# Tuning a nanobody against a bacterial glycosyltransferase

The target is a bacterial glycosyltransferase family 1 protein.

Target sequence: MRRRFMVCVDNRGYESSLEIRKLYEVLIDRVVEKHHQVRVIDESGEDYLYPEKFFAPVRLPHVTKEKLELMSA

Starting nanobody, numbered sequentially rather than by an antibody scheme: QVQLVESGGGLVQPGGSLRLSCAASGFPVSKYQMIWVRQAPGKGPEWIAYITPNGYKYRDDSTKGRFTISRDNAKNTLYLQMTSLKPEDTALYYCARQLPRSSDFDYRGPGTQVTVSS

Backbone model:
């Protein structure tokens, strides 16, 4: 499974589940992407669907991605 | 038993407005993500707006801000306010319910036809 990270840029209505400016792991889900949603592992540790506009893409160096993936293991 | 029933569709001239309603029973609309979906002949379903349990409203950029989703939790009813209607908005419009972790909706209504023609 390819791991993707995005930064939270909006958390209106989800303040207990998402923090603005924090990185979150995003699971690839092409069905929800067609509907302008993203599948995100939020602060609960479970994956939930969020509006895609709550997140912005981020480009991470390989080393940074590896370190982030080890932290979630 | 979950039931969704749409109303408010019809024939309207270009530039006109319509307000669609979706009466829900068997569950509270406030606890689910609720979606307006449209389907034109020969096209796949388009999710044009949704409202989250916490009240966040998403509008698809393809509608260019002309369509606004809302709900009245006391009446257990979802709405779609459509303005500046164009012939390309002609479609069957239905509401649907989405579970928090499901990639698709689990229930939809039969829909209400919107036809935009001069």
């Amino acid at each position: 499974m390819r791991r993707r990270f995005m930064v939270c840029v909006d958390n209106r209505g989800y303040e207990s589940s998402l923090e603005i400016r924090k990185l979150y792991e995003v699971l690839i889900d092409r069905v929800v992407e067609k509907h302008h949603q993203v599948r995100v592992i939020d602060e609960s540790g479970e994956d939930y669907l969020y509006p895609e506009k709550f997140f912005a893409p981020v480009r991470l160096p390989h080393v940074t991605k590896e370190k982030l993936e080890l932290m979630s293991a | 038993q979950v039931q969704l029933v749409e109303s408010g569709g019809g024939l309207v001239q270009p530039g006109g407005s319509l307000r669609l309603s979706c009466a829900a029973s068997g569950f509270p609309v406030s606890k689910y993500q609720m979606i307006w979906v449209r389907q034109a002949p020969g096209k796949g379903p388009e999710w044009i707006a949704y409202i989250t349990p916490n009240g966040y409203k998403y509008r698809d950029d393809s509608t260019k801000g002309r369509f606004t989703i809302s709900r009245d939790n006391a009446k257990n009813t979802l709405y779609l306010q459509m303005t500046s209607l164009k012939p390309e908005d002609t479609a069957l419009y239905y509401c649907a319910r989405q579970l928090p972790r499901s990639s698709d909706f689990d229930y939809r209504g039969p829909g209400t036809q919107v036809t935009v023609s001069s």

All structures and effects described here come from a structure prediction model, and none has been measured.

## The CDR2 loop

Binder T52 hydrogen-bonds to target Y14. What does T52->R do?

Prediction: The modelled interaction gets weaker, and the nanobody cannot be placed reliably. A long, charged arginine is probably a poor fit for a site that suits compact threonine. T52 stays.

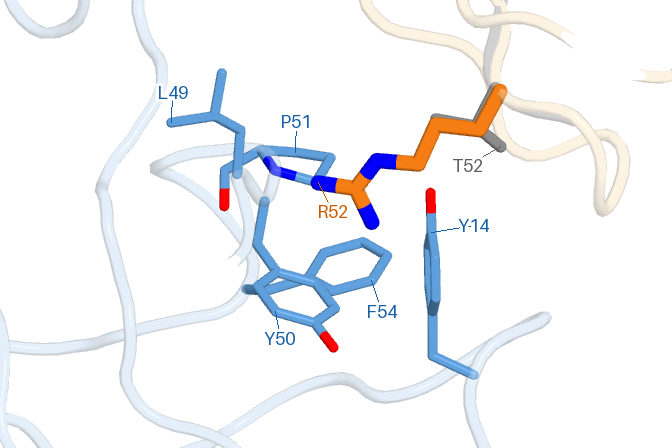
T52->R overlaid on the earlier pose, with the old side chain gray, the new one orange, and target residues including Y14, P51 and F54 blue. These views use one predicted model apiece and draw its polar contacts as dashes; a bond that most other predictions lack is treated as absent in the text.

Binder Y56 rests against target P51 and F54. How does Y56->K fare?

Prediction: This candidate underperforms in silico and is dropped. No dependable pose emerges, perhaps because lysine lacks the broad ring that covers these nonpolar residues.

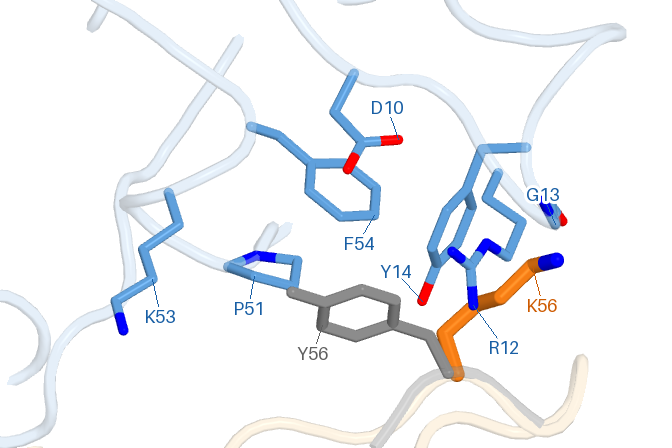
Y56->K overlaid on the earlier pose, near target P51, K53 and F54.

## The target's strands and neighboring helix

In CDR3, binder P100 leans on target Y48 and shares a backbone-to-backbone hydrogen bond with target L49. What follows from P100->A?

Prediction: Predicted binding is essentially unchanged. Alanine keeps both contacts, suggesting that the proline ring is dispensable. With nothing gained, the working design retains P100.

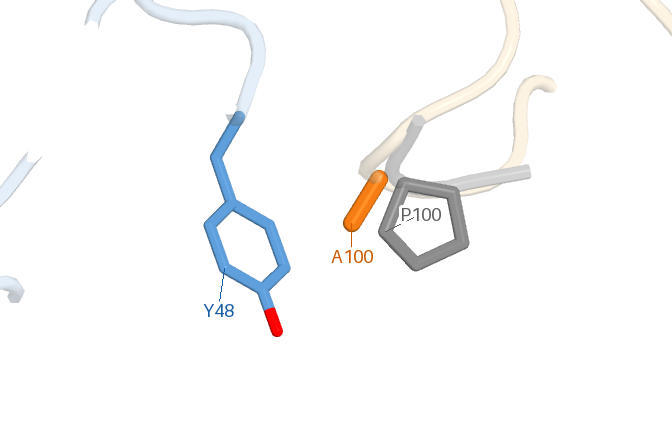
P100->A beside target Y48.

In CDR2, binder Y50 hydrogen-bonds to the backbone of target H36 and lies against target Q37. What happens with Y50->S?

Prediction: The mutation is predicted to diminish binding, and the pose becomes uncertain. Serine keeps a hydroxyl but probably cannot reach as far as tyrosine. Y50 remains.

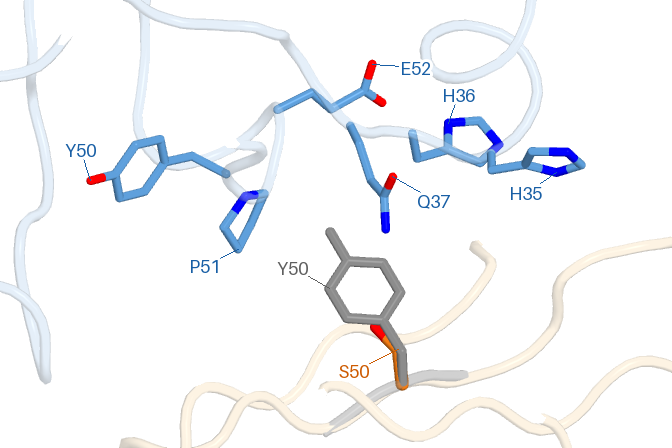
Y50->S overlaid on the earlier pose, near target H35, H36 and Q37.

Binder S103, in CDR3, sits against V31 on a target helix. What is the effect of S103->Y?

Prediction: Predicted binding is reduced, so serine stays. The model finds no convincing arrangement, possibly because the bulky ring crowds the helix.

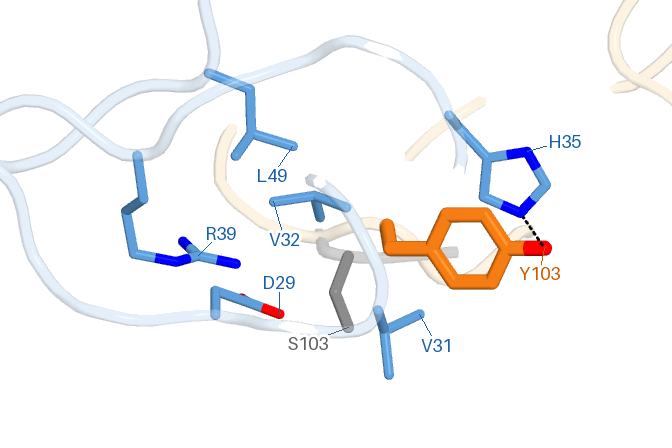
S103->Y near target D29, V31, V32 and H35.

## Beside the target's R12 loop

Binder N54, in CDR2, touches target G13 and hydrogen-bonds to its backbone. Where does N54->G lead?

Prediction: Predicted binding is greatly improved, and G54 enters the working design. Glycine only grazes target R12 and G13, so the contacts do not explain the gain. It may let the loop turn with less strain, since glycine allows backbone angles that other residues disfavor.

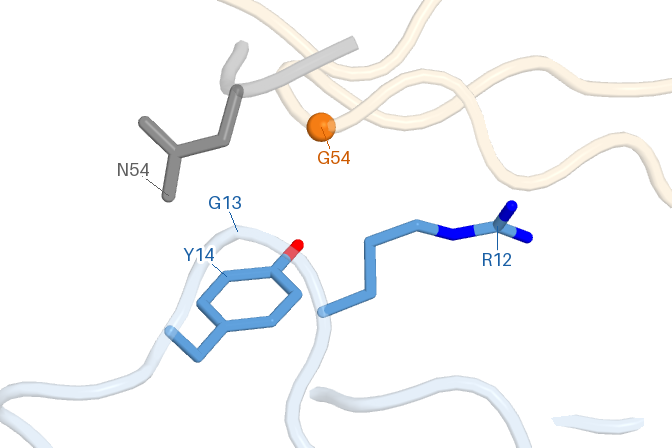
N54->G beside target R12, G13 and Y14.

Next door, binder G55 just brushes target R12. What comes of G55->E?

Prediction: The mutation is predicted to be harmless, but brings no clear gain and is not kept. Glutamate also only brushes R12, apparently forming no salt bridge despite their opposite charges.

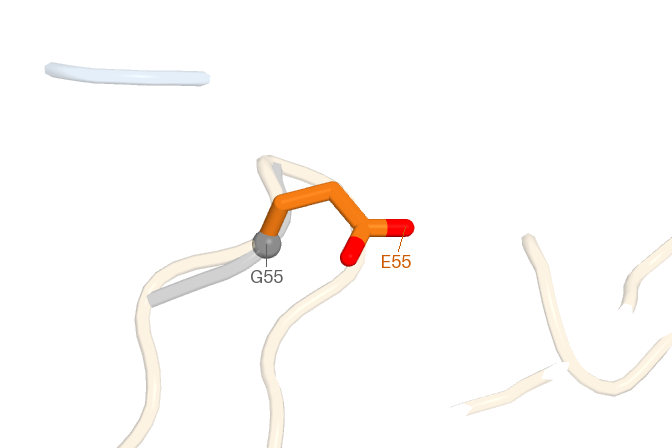
G55->E, with no target residue close enough to draw.

## Along the target's strands

Binder R101, in CDR3, forms salt bridges with target E46 and D47 and rests on target Y48. It also hydrogen-bonds to the D47 backbone and, through its own backbone, to target R39. What does R101->G do?

Prediction: The modelled interaction gets much weaker, and no reliable pose remains. Losing both the positive charge and the long side chain is the likely cause. R101 stays.

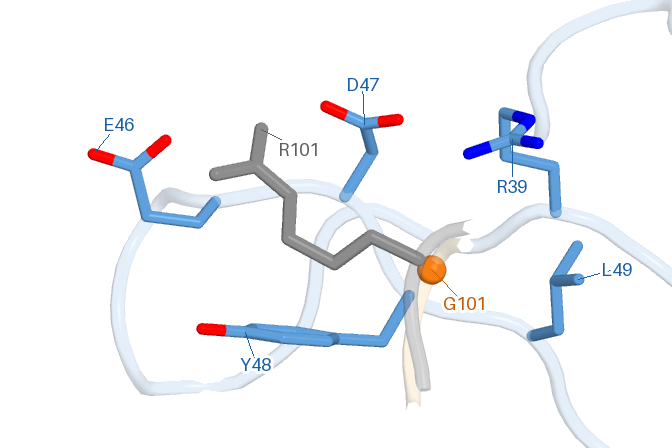
R101->G near target R39, E46, D47 and Y48.

Binder Y50 still meets target Q37 and the H36 backbone. How does Y50->T compare?

Prediction: It underperforms in silico and is set aside. Threonine makes no lasting target contact, probably being too short. Binder Y58 trades its hydrogen bond to target H36 for one to Q37 and touches target P51, while binder T52 settles against target Y14. These shifts apparently fail to compensate.

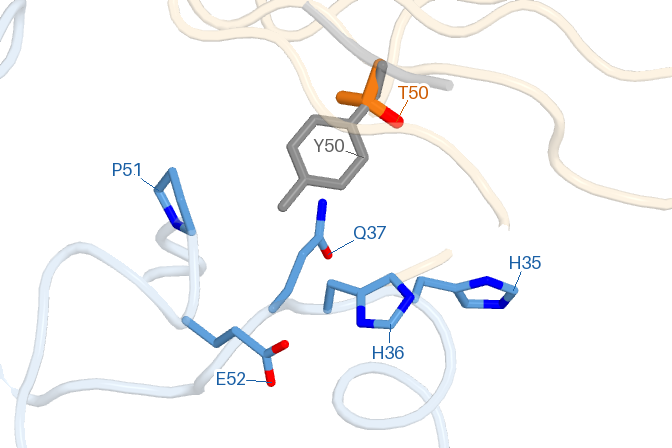
Y50->T near target H36, Q37 and P51.

Binder S102, in CDR3, lightly skims target R39 and L49. What happens with S102->V?

Prediction: This mutation is predicted to boost binding and is carried forward. Valine's own contacts stay marginal, but neighboring binder S103 gains hydrogen bonds to target D29 and R39. The branched side chain may restrict the loop to a shape that positions S103 well.

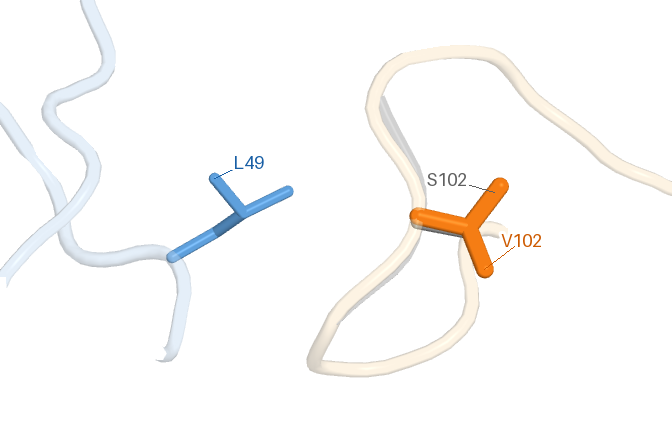
S102->V beside target L49.

## Around target P51 and Q37

In the working design, binder T52 now rests on target P51. What is the effect of T52->A?

Prediction: Predicted binding is sharply reduced, and threonine is retained. Alanine contacts target Y14 instead. Together with the arginine result, this suggests that the site favors threonine's particular size and shape.

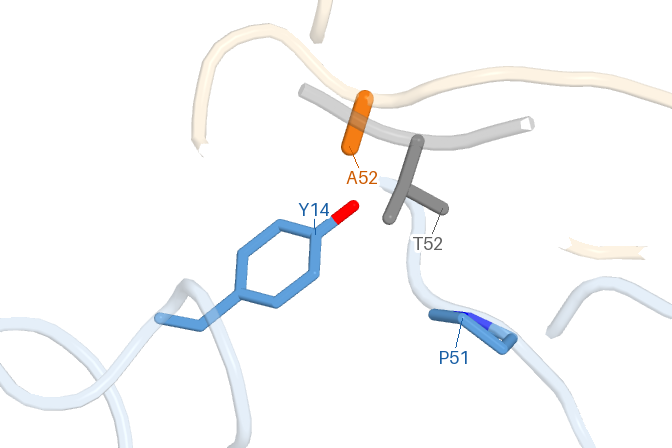
T52->A near target Y14 and P51.

Binder Q33, in CDR1, makes only glancing contact with target Q37. How does Q33->L fare?

Prediction: The modelled interaction gets stronger, so L33 joins the working design. Leucine's contact with Q37 is equally faint, leaving the gain unexplained. Better nonpolar packing within the nanobody is one possibility.

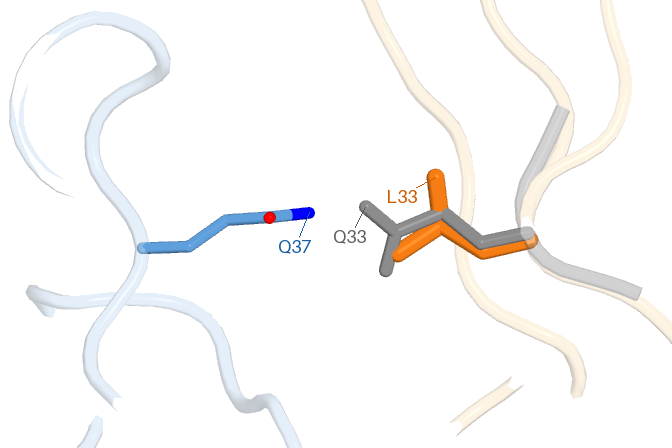
Q33->L beside target Q37.

## CDR3 and its charged partners

Binder S103 now hydrogen-bonds to target D29 and R39 while touching V31. What follows from S103->L?

Prediction: The mutation is predicted to be harmful and is dropped. Leucine lies against target V31, V32 and H35, and binder P53 and Y56 pick up contacts with target Y14 and K53, respectively. Serine's hydrogen bonds disappear, however, and they seem to be worth more than the added packing.

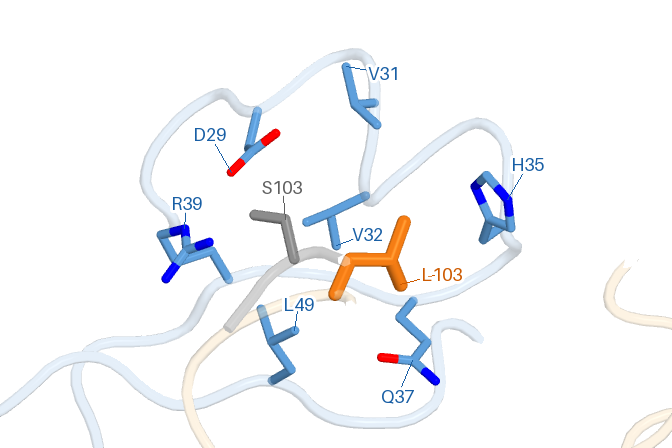
S103->L among target D29, V31, V32, H35 and R39.

Binder R101 pairs with target E46 and D47 and also contacts target R39 and Y48. What comes of R101->K?

Prediction: Predicted binding is about the same, and the working design keeps arginine. Lysine reproduces the salt bridges, hydrogen bonds and packing. Set against glycine, this suggests that a long, positive side chain is what matters.

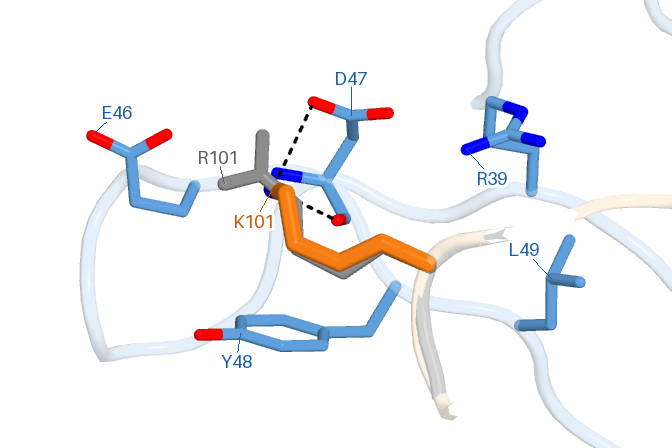
R101->K near target R39, E46, D47 and Y48.

## The CDR2 tyrosines

Binder Y56 still covers target P51 and F54. What does Y56->V do?

Prediction: This candidate underperforms by a wide margin in silico, so Y56 stays. Valine keeps target F54 and touches R12 but loses P51, while the backbone of binder K57 gains a hydrogen bond to target K53. With lysine also disfavored, the broad ring probably matters more than nonpolar character alone.

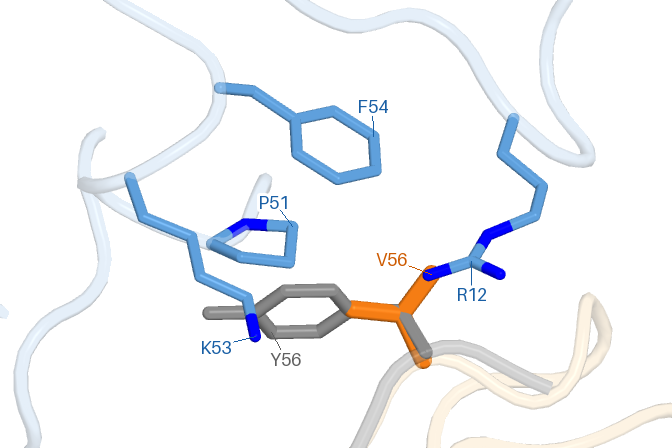
Y56->V near target R12, P51, K53 and F54.

Binder Y50 now lies against target P51 as well as Q37, still bonding to the target's H36 backbone. Where does Y50->N lead?

Prediction: It is predicted to diminish binding severely and is discarded. The model cannot settle on a pose. Asparagine can form hydrogen bonds, but presumably lacks the necessary reach and packing surface.

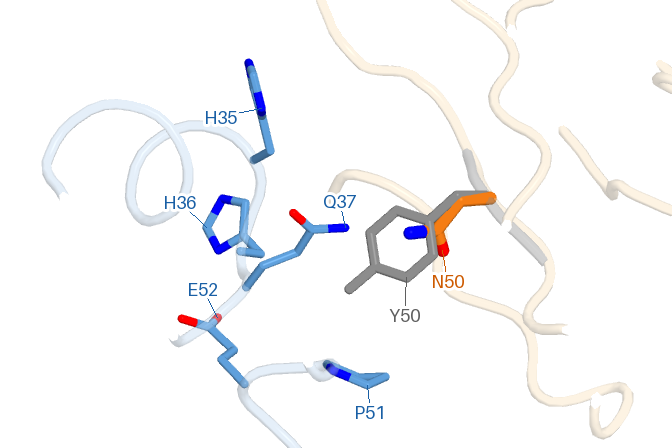
Y50->N overlaid on the earlier pose, near target H36, Q37 and P51.

Starting from the same binder tyrosine and its contacts with target H36, Q37 and P51, what about Y50->Q?

Prediction: The modelled interaction gets far weaker, and Y50 is kept. Glutamine hydrogen-bonds to target Q37 and the H35 backbone, but the ring's packing and the H36 bond are gone. New polar contacts appear to be no substitute for tyrosine's fit.

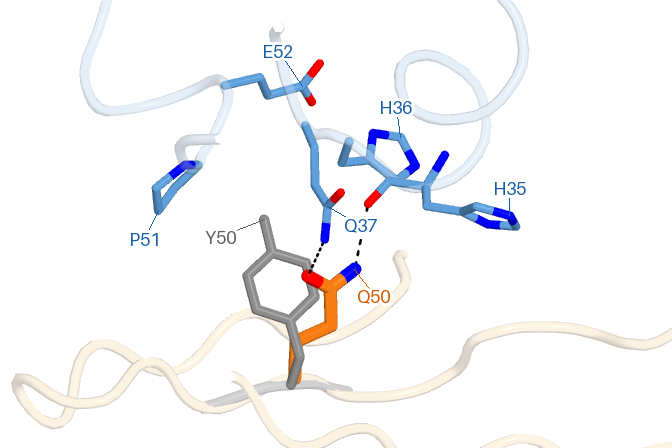
Y50->Q near target H35, H36, Q37 and P51.

## CDR3 at target Y48

Binder P100 touches target Y48 and pairs with the backbone of target L49. How does P100->L compare?

Prediction: The mutation is predicted to be very harmful, so proline remains. Leucine keeps the same contacts, which therefore cannot account for the loss. Since alanine is tolerated, the extra bulk may strain the fit.

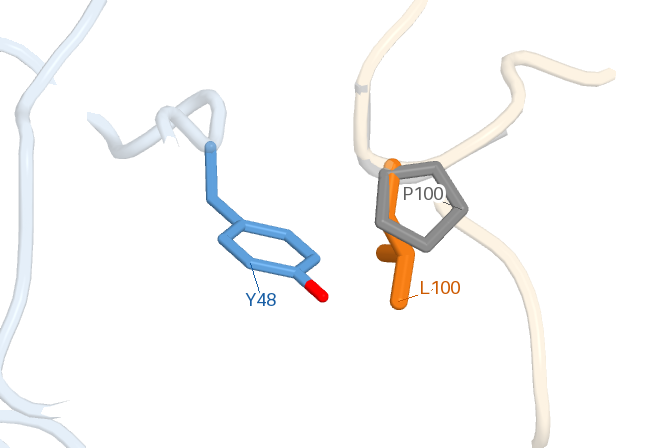
P100->L beside target Y48.

## The whole interface

The best design carries Q33->L, N54->G and S102->V. It far outperforms the starting nanobody in silico, and its interface is predicted with confidence.

Final sequence: QVQLVESGGGLVQPGGSLRLSCAASGFPVSKYLMIWVRQAPGKGPEWIAYITPGGYKYRDDSTKGRFTISRDNAKNTLYLQMTSLKPEDTALYYCARQLPRVSDFDYRGPGTQVTVSS

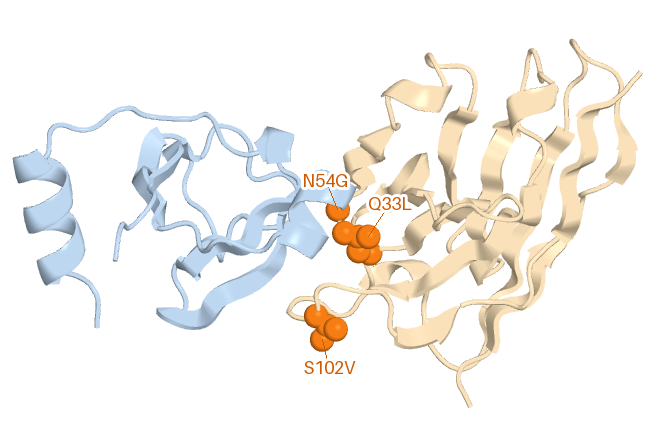
The final complex, with the target pale blue, the binder pale orange, and Q33->L, N54->G and S102->V as orange spheres.

In CDR3, the predictions favor compact proline or alanine at binder position 100, beside target Y48 and L49, and arginine or lysine at 101, facing target E46 and D47. Serine suits binder position 103, where it bonds to target D29 and R39.

In CDR2, they favor tyrosines at 50 and 56 and threonine at 52, together covering target Y14, H36, Q37, P51 and F54. Binder W47, Y58 and Q98 contact target H35, H36 and Q37, respectively, though no candidate tests them. Where contact is slight, the predictions prefer binder L33, G54 and V102, possibly for their effects on the nanobody's own shape.

The predictions argue against replacing binder Y50 or Y56 with the nonaromatic residues tried, swapping T52 for alanine or arginine, removing the positive side chain at 101, or adding bulk at 100 or 103.